Side-chain substitutions in a minibinder against PatD

The site on the cyanobacterial heterocyst frequency control protein PatD poses a mixed chemical problem: acidic side chains, which are costly to strip of water, lie beside aromatic and other nonpolar groups on a largely helical surface. All structures and binding changes described here were computed, not measured.

Target sequence: MLSTIFTLQRRLVELLNETTATEYILMQRFGETEATLPELESLDHVKERLRTSYNRLYRLLQQVTESQPAATADTLNLLYRTIEDGEAIVDASAASIQEIKMDWNLL

Starting 70-residue binder: MTIFQEASQLRRELRREADKPNPDRERVDALMDTLDKQARILFNSGEGGHIAAAQPVYNRLERVRAKLAQ

Backbone model:
């Protein structure tokens, strides 16, 4: 359980860094122009989804670890679903970042 | 909506459809045709920023064509 959550949070943070790095390189090579603004906005949406997923995992893990005598079944079920959603966000975000890099030759 | 915004949106739609296990080939072909026309408009404008904006569209089209040839 804990290992799965920490691994997922590490992946989310790594993608946050990669998203930010992609924004930086896109701005550095092409600037903030009519042509790049939609791409920069897309990367902002990716960043927001990653941040939201990370924060939800953090809050739920905190709630589970602070629950006595144990976390409720409803809380654990919400955590499992949030893990699944987070894994989907990681996969979609990684694909989106990779496609932007390939489209703009940023690899 | 600008041509830049539309091209970016259509590239995302093309990616989503082409990545499905069983893509709708008619929809893929329609998206690619529209994007090709937009890339030609951007490239033929003569302005460097517009020409640069054609590059991501052509790169995306090339990747999808290669995927479909498999």
């Amino acid at each position: 359980m804990l290992s799965t959550i920490f691994t997922l949070q590490r992946r989310l943070v790594e993608l946050l860094n990669e998203t930010t790095a992609t924004e930086y390189i896109l701005m550095q090579r092409f600037g903030e122009t009519e042509a790049t603004l939609p791409e920069l906005e897309s990367l902002d949406h990716v960043k927001e989804r990653l941040r939201t997923s990370y924060n939800r995992l953090y809050r739920l893990l905190q709630q589970v670890t602070e629950s006595q005598p144990a976390a409720t079944a409803d809380t654990l079920n919400l955590l499992y679903r949030t893990i699944e959603d987070g894994e989907a966000i990681v996969d979609a975000s990684a694909a989106s970042i990779q496609e932007i890099k390939m489209d703009w030759n940023l690899l | 909506m600008t041509i830049f915004q539309e091209a970016s949106q259509l590239r995302r739609e093309l990616r989503r459809e082409a990545d499905k296990p069983n893509p709708d080939r008619e929809r893929v072909d329609a998206l690619m045709d529209t994007l090709d026309k937009q890339a030609r408009i951007l490239f033929n404008s003569g302005e460097g920023g517009h020409i640069a904006a054609a590059q991501p569209v052509y790169n995306r089209l090339e990747r999808v064509r290669a995927k479909l040839a498999q």

In the starting model, binder helix 1 contacted the target through Phe4, Ser8, Arg11 and Arg15, and helix 3 through Pro56, Asn59, Arg60 and Arg63. Each step was made on, and compared with, the best design so far, termed the parent.

Step 1. Grafting R11L/A52E onto the parent loosened its predicted grip on the target. Binder Arg11 had formed salt bridges with target Glu39 and Asp103, whereas leucine found no stable partner. Binder residue 52, previously just brushing target Trp104, packed against target Phe30 as glutamate. The lost charge pairing was the likelier cause, although the substitutions were not separated.

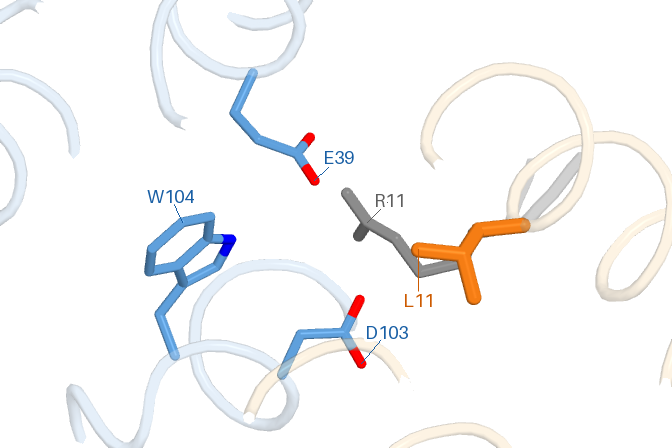
R11L beside target Glu39, Asp103 and Trp104, with the old side chain in gray, the new one in orange and target residues in blue. These views use one predicted model apiece and draw its polar contacts as dashes; a bond that most other predictions lack is treated as absent in the text.

Step 2. With R15Q/R60L, the parent was roughly matched in predicted binding, and it was retained. Binder residue 15 lost its hydrogen bond to target Ser96 but still lay against Glu99, while binder Leu60 only grazed target Asp103. Salt bridges from binder positions 60 and 63 to Glu99 disappeared, and binder Asp19 approached that like charge. New contacts may have compensated: binder Ala53 met target Ala35, and binder Gln55 hydrogen-bonded to the backbone of target Trp104.

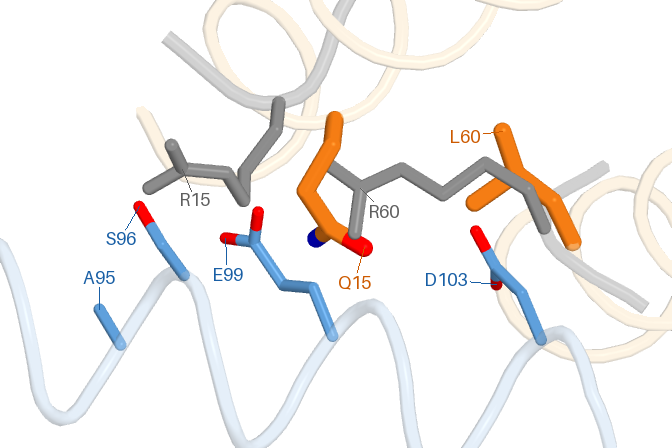
R15Q/R60L with target Ala95, Ser96, Glu99 and Asp103.

Step 3. After R15I/R60M, predicted affinity was far lower. The binder could not be placed reliably, so its new contacts were unknown. Neither side chain could reproduce the arginines' polar bonds to target Ser96 and Glu99, but step 2 had lost those too, leaving the size of this drop unexplained.

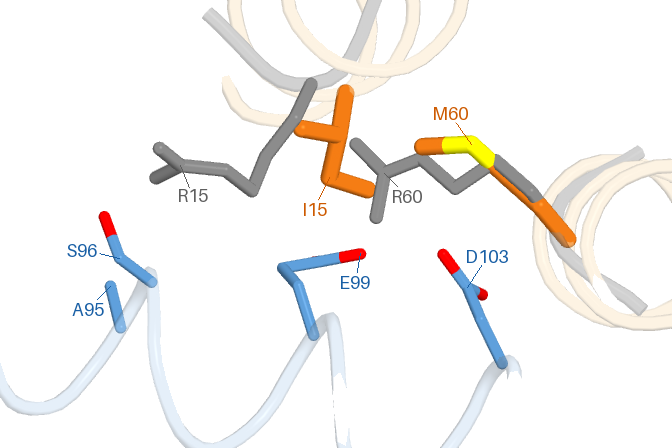
R15I/R60M with target Ala95, Ser96, Glu99 and Asp103.

Step 4. Carrying R11Q/R63N, the binder was expected to attach much less firmly. No dependable model of the complex emerged. Between them, the two arginines had paired with target Glu39, Glu99 and Asp103, and neutral amides, which can hydrogen-bond but offer no countercharge, probably served those carboxylates poorly.

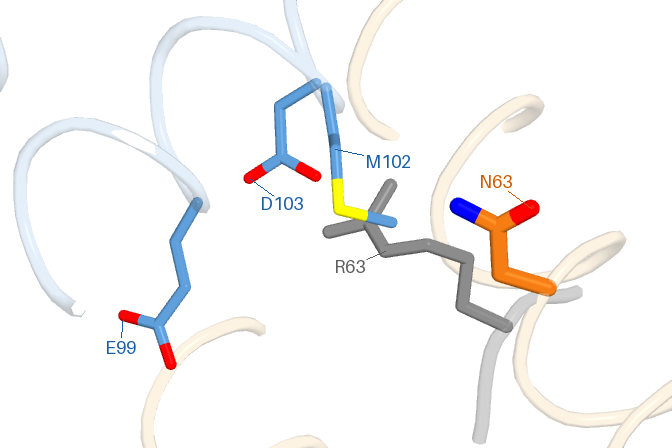
R63N with target Glu99, Met102 and Asp103.

Step 5. The R60P variant was a far weaker predicted binder than the parent, with no well-defined bound position. The salt bridge to target Glu99 could no longer form, yet leucine had been tolerated here in step 2. Proline, lacking a backbone amide hydrogen, therefore more plausibly acted by disrupting binder helix 3.

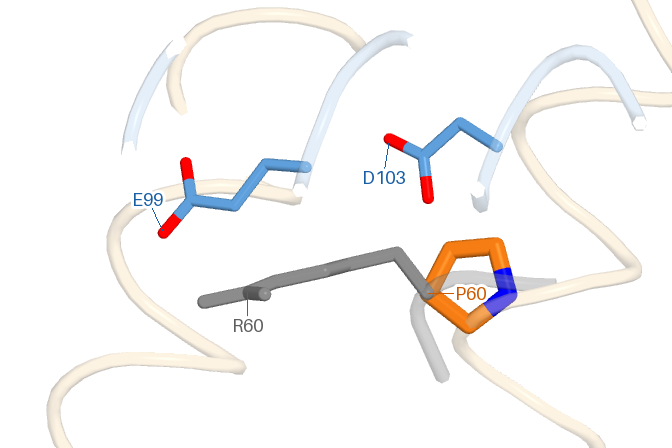
R60P with target Glu99 and Asp103.

Step 6. F4L/R11N left the modelled hold on the target much looser than the parent's. Binder Leu4 kept contact with target Glu34 but not Ala35, and binder Asn11 scarcely reached target Asp103, forming neither salt bridge. Binder Thr2, Arg12 and Arg15 gained contacts with target Glu34, Pro38 and Glu39, respectively, which apparently did not repay these losses.

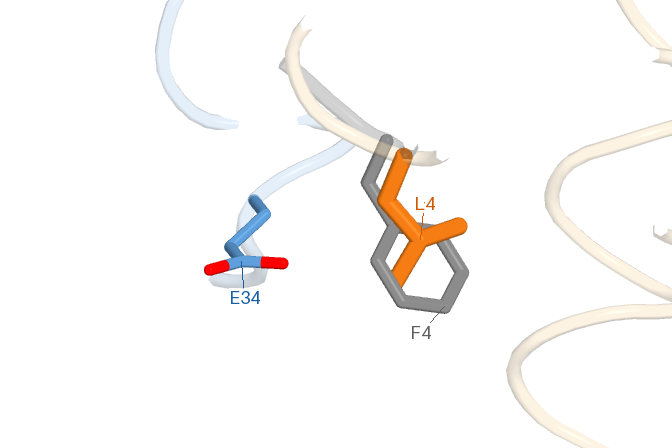
F4L with target Glu34, the old binder superimposed on the new pose.

Step 7. Introducing R11Y/R63A greatly weakened the parent's computed grip, and the binding geometry became uncertain. As in step 4, both binder residues that had formed salt bridges with target Asp103 were neutralized. An aromatic ring and a methyl group seemed to replace them no better than amides had.

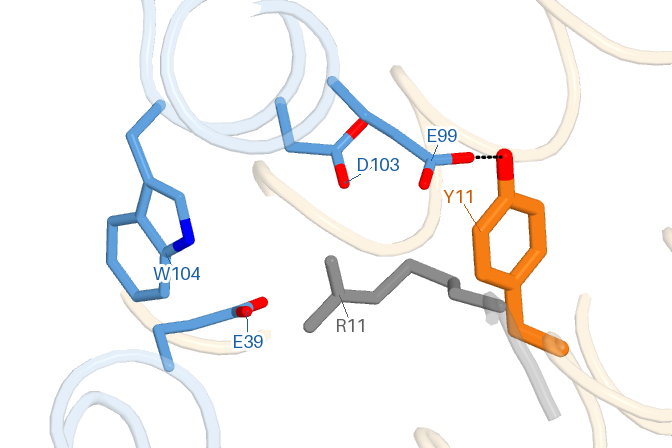
R11Y with target Glu39, Glu99, Asp103 and Trp104.

Step 8. Against R11F, the parent remained by far the better predicted binder. The variant gave no trustworthy placement. This single substitution isolated binder position 11 and suggested that hydrophobic bulk could not stand in for a positive charge between target Glu39 and Asp103.

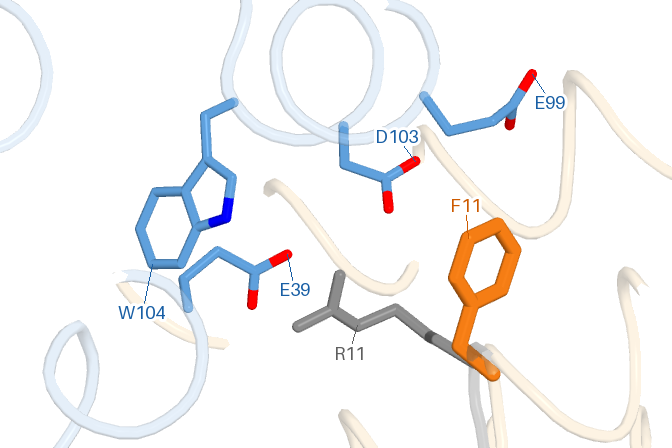
R11F with target Glu39, Glu99, Asp103 and Trp104, the variant superimposed on the earlier design's pose.

Step 9. After N59F, computed affinity was much lower, and the arrangement of the complex was unresolved. Binder Asn59 had hydrogen-bonded to target Asn105 and to the backbone of target Asp103. A phenyl ring can make neither bond and may also have been too large for so close an approach.

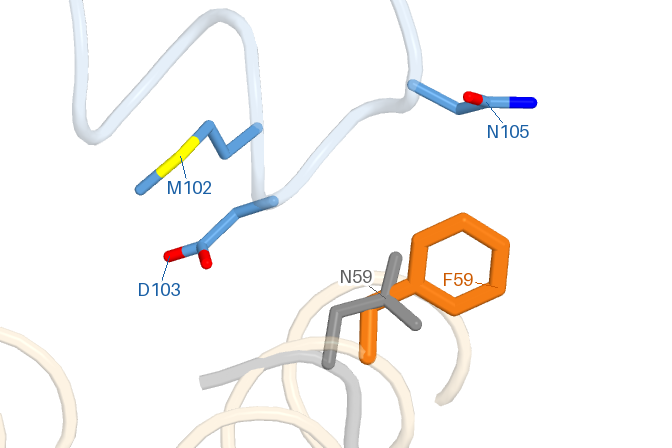
N59F with target Met102, Asp103 and Asn105.

Step 10. Carrying R63Q, the binder was predicted to attach less firmly. Glutamine still rested against target Met102 but gave up the salt bridges to target Glu99 and Asp103. Binder Arg15 gained a bridge to Glu99, apparently too little to offset the charge removed from position 63.

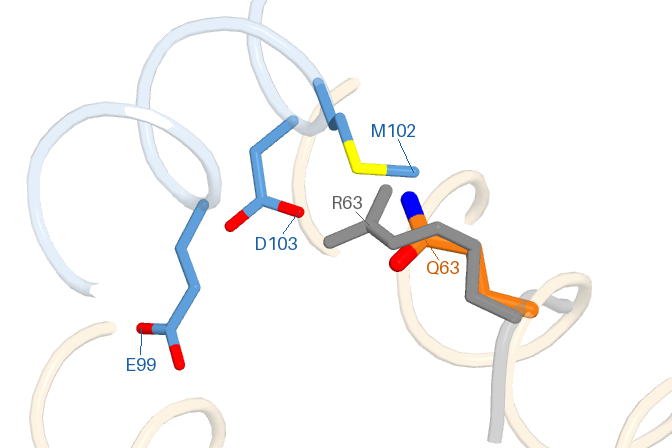
R63Q with target Glu99, Met102 and Asp103.

Step 11. The R60K/R63F variant was about equal to the parent in modelled binding and was not adopted. Binder Phe63 kept only the contact with target Met102, while binder Lys60 paired with target Asp103 as well as Glu99. That added bridge, or a good fit of the ring against methionine, may explain the contrast with step 10.

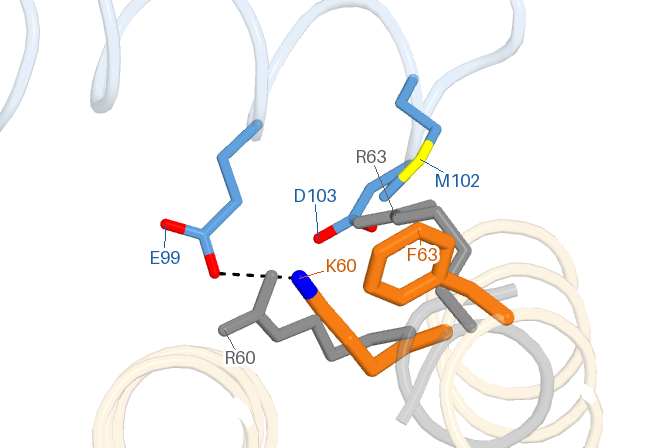
R60K/R63F with target Glu99, Met102 and Asp103.

Step 12. T2H/R63W left the predicted hold far looser, with no credible docking arrangement. Binder Thr2, in a loop, had made no persistent target contact, so suspicion fell on position 63, though it was not isolated. Tryptophan removed the charge facing target Glu99 and Asp103 and was possibly too bulky beside Met102.

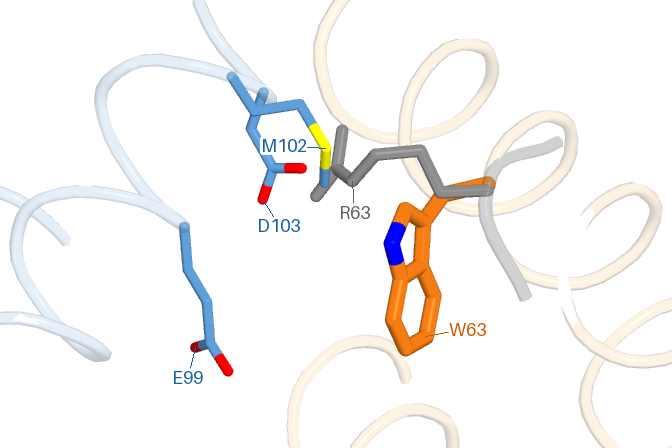
R63W with target Glu99, Met102 and Asp103.

Step 13. Grafting Q55E/N59Y onto the parent sharply loosened its computed grip, and no reliable contacts could be assigned. Binder Gln55 had lightly touched target Phe30, Asp103, Trp104 and Asn105, so glutamate risked repulsion from Asp103. Given step 9, however, the aromatic ring at binder position 59 might have sufficed to cause the loss.

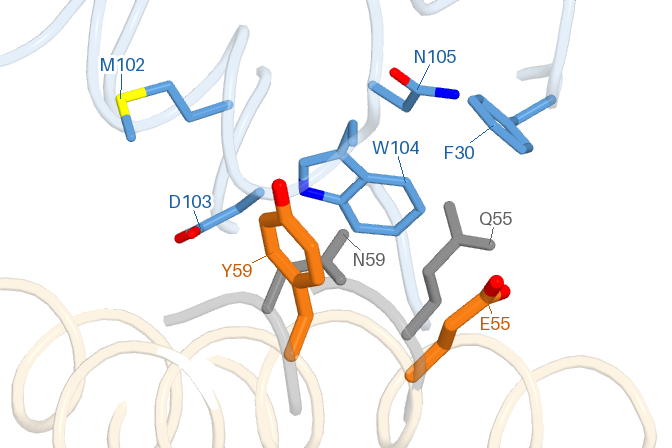
Q55E/N59Y with target Phe30, Met102, Asp103, Trp104 and Asn105.

Step 14. After R11K, predicted affinity was higher, and this variant became the parent. Lysine preserved the salt bridges to target Glu39 and Asp103, unlike the neutral replacements, supporting a need for positive charge here. The contacts did not explain its advantage over arginine; binder Asn59 even lost its hydrogen bond to target Asn105.

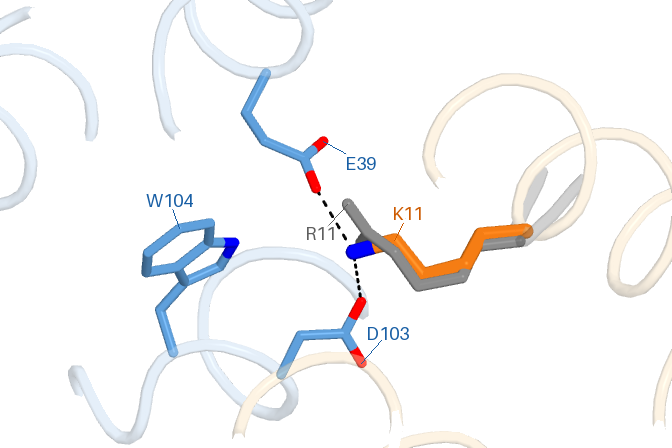
R11K with target Glu39, Asp103 and Trp104.

Step 15. Carrying A7I/P56A, the binder was expected to attach more firmly, and both substitutions were kept. Binder residue 7 had no lasting target contact in either form. Binder Ala56 sat against target Asp103 and Trp104 as proline had, and binder Ala52 gained packing against target Phe30. Removing proline may have regularized helix 3, although a contribution from Ile7 could not be excluded.

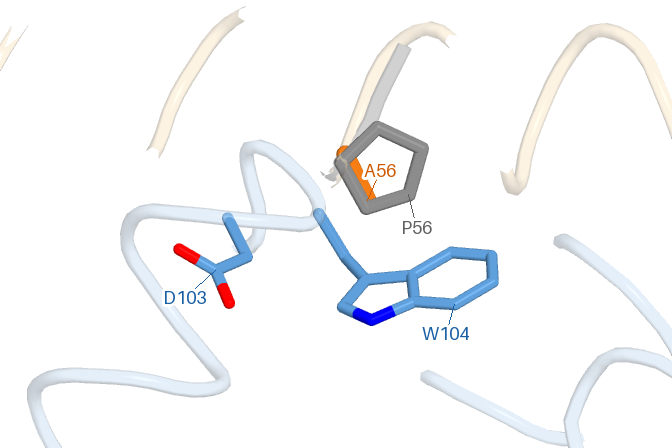
P56A with target Asp103 and Trp104.

Step 16. G49D/H50D left the modelled hold tighter than the parent's, and the pair was carried forward. Binder Gly49 had only skimmed target Ala35, whereas Asp49 packed against Thr33 in the same target loop. Binder residue 50 still made no consistent contact, and binder Arg15 lost a hydrogen bond to the backbone of target Ala95. The new packing may have helped, as may acidic residues stabilizing the start of helix 3.

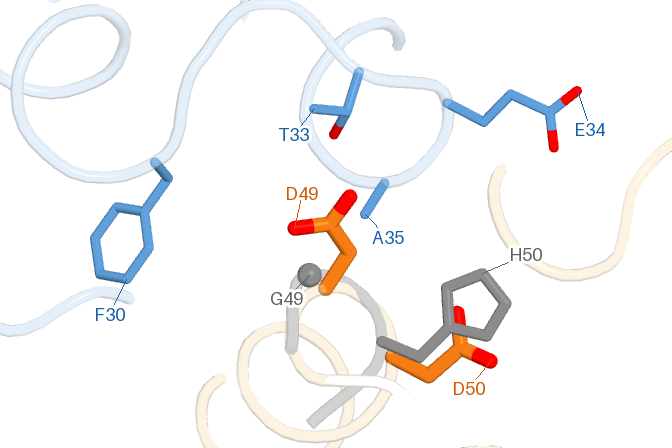
G49D/H50D with target Phe30, Thr33, Glu34 and Ala35.

The best design overall carried A7I/R11K/G49D/H50D/P56A and was predicted to bind far better than the starting design, with a confidently modelled interface.

Final sequence: MTIFQEISQLKRELRREADKPNPDRERVDALMDTLDKQARILFNSGEGDDIAAAQAVYNRLERVRAKLAQ

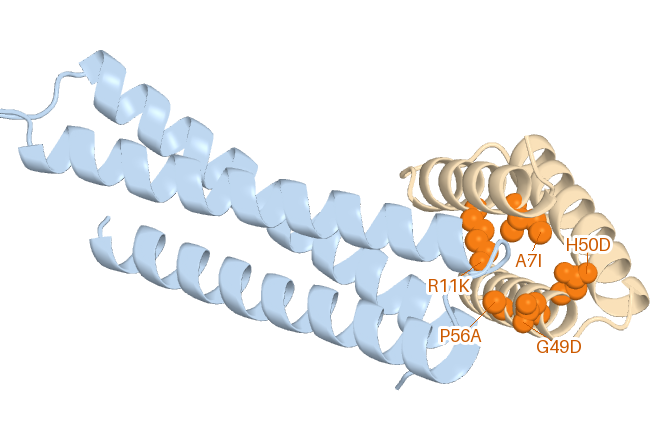
The whole final complex, with the target in pale blue, the binder in pale orange and side chains that differ from the start as orange spheres.

Taken together, the predictions favored a binder that met the target's carboxylates with long, positively charged side chains. The clearest preference was at binder position 11, facing target Glu39 and Asp103, where lysine outperformed arginine. Binder Arg15, Arg60 and Arg63 completed the pairing with target Glu99 and Asp103, and their replacement was tolerated only where other contacts appeared. Binder position 59 favored a small polar side chain, asparagine, hydrogen-bonded to the backbone of target Asp103.

Around this charged center, the favored packing placed binder Phe4 against target Glu34, Ala35 and Pro38, small alanines at binder positions 52 and 56 against target Phe30 and Trp104, and binder Asp49 against target Thr33, although none of these was tested alone. The predictions argued against neutral residues at binder position 11, aromatic rings at 59, proline at 60 within helix 3, and uncompensated loss of charge at 63.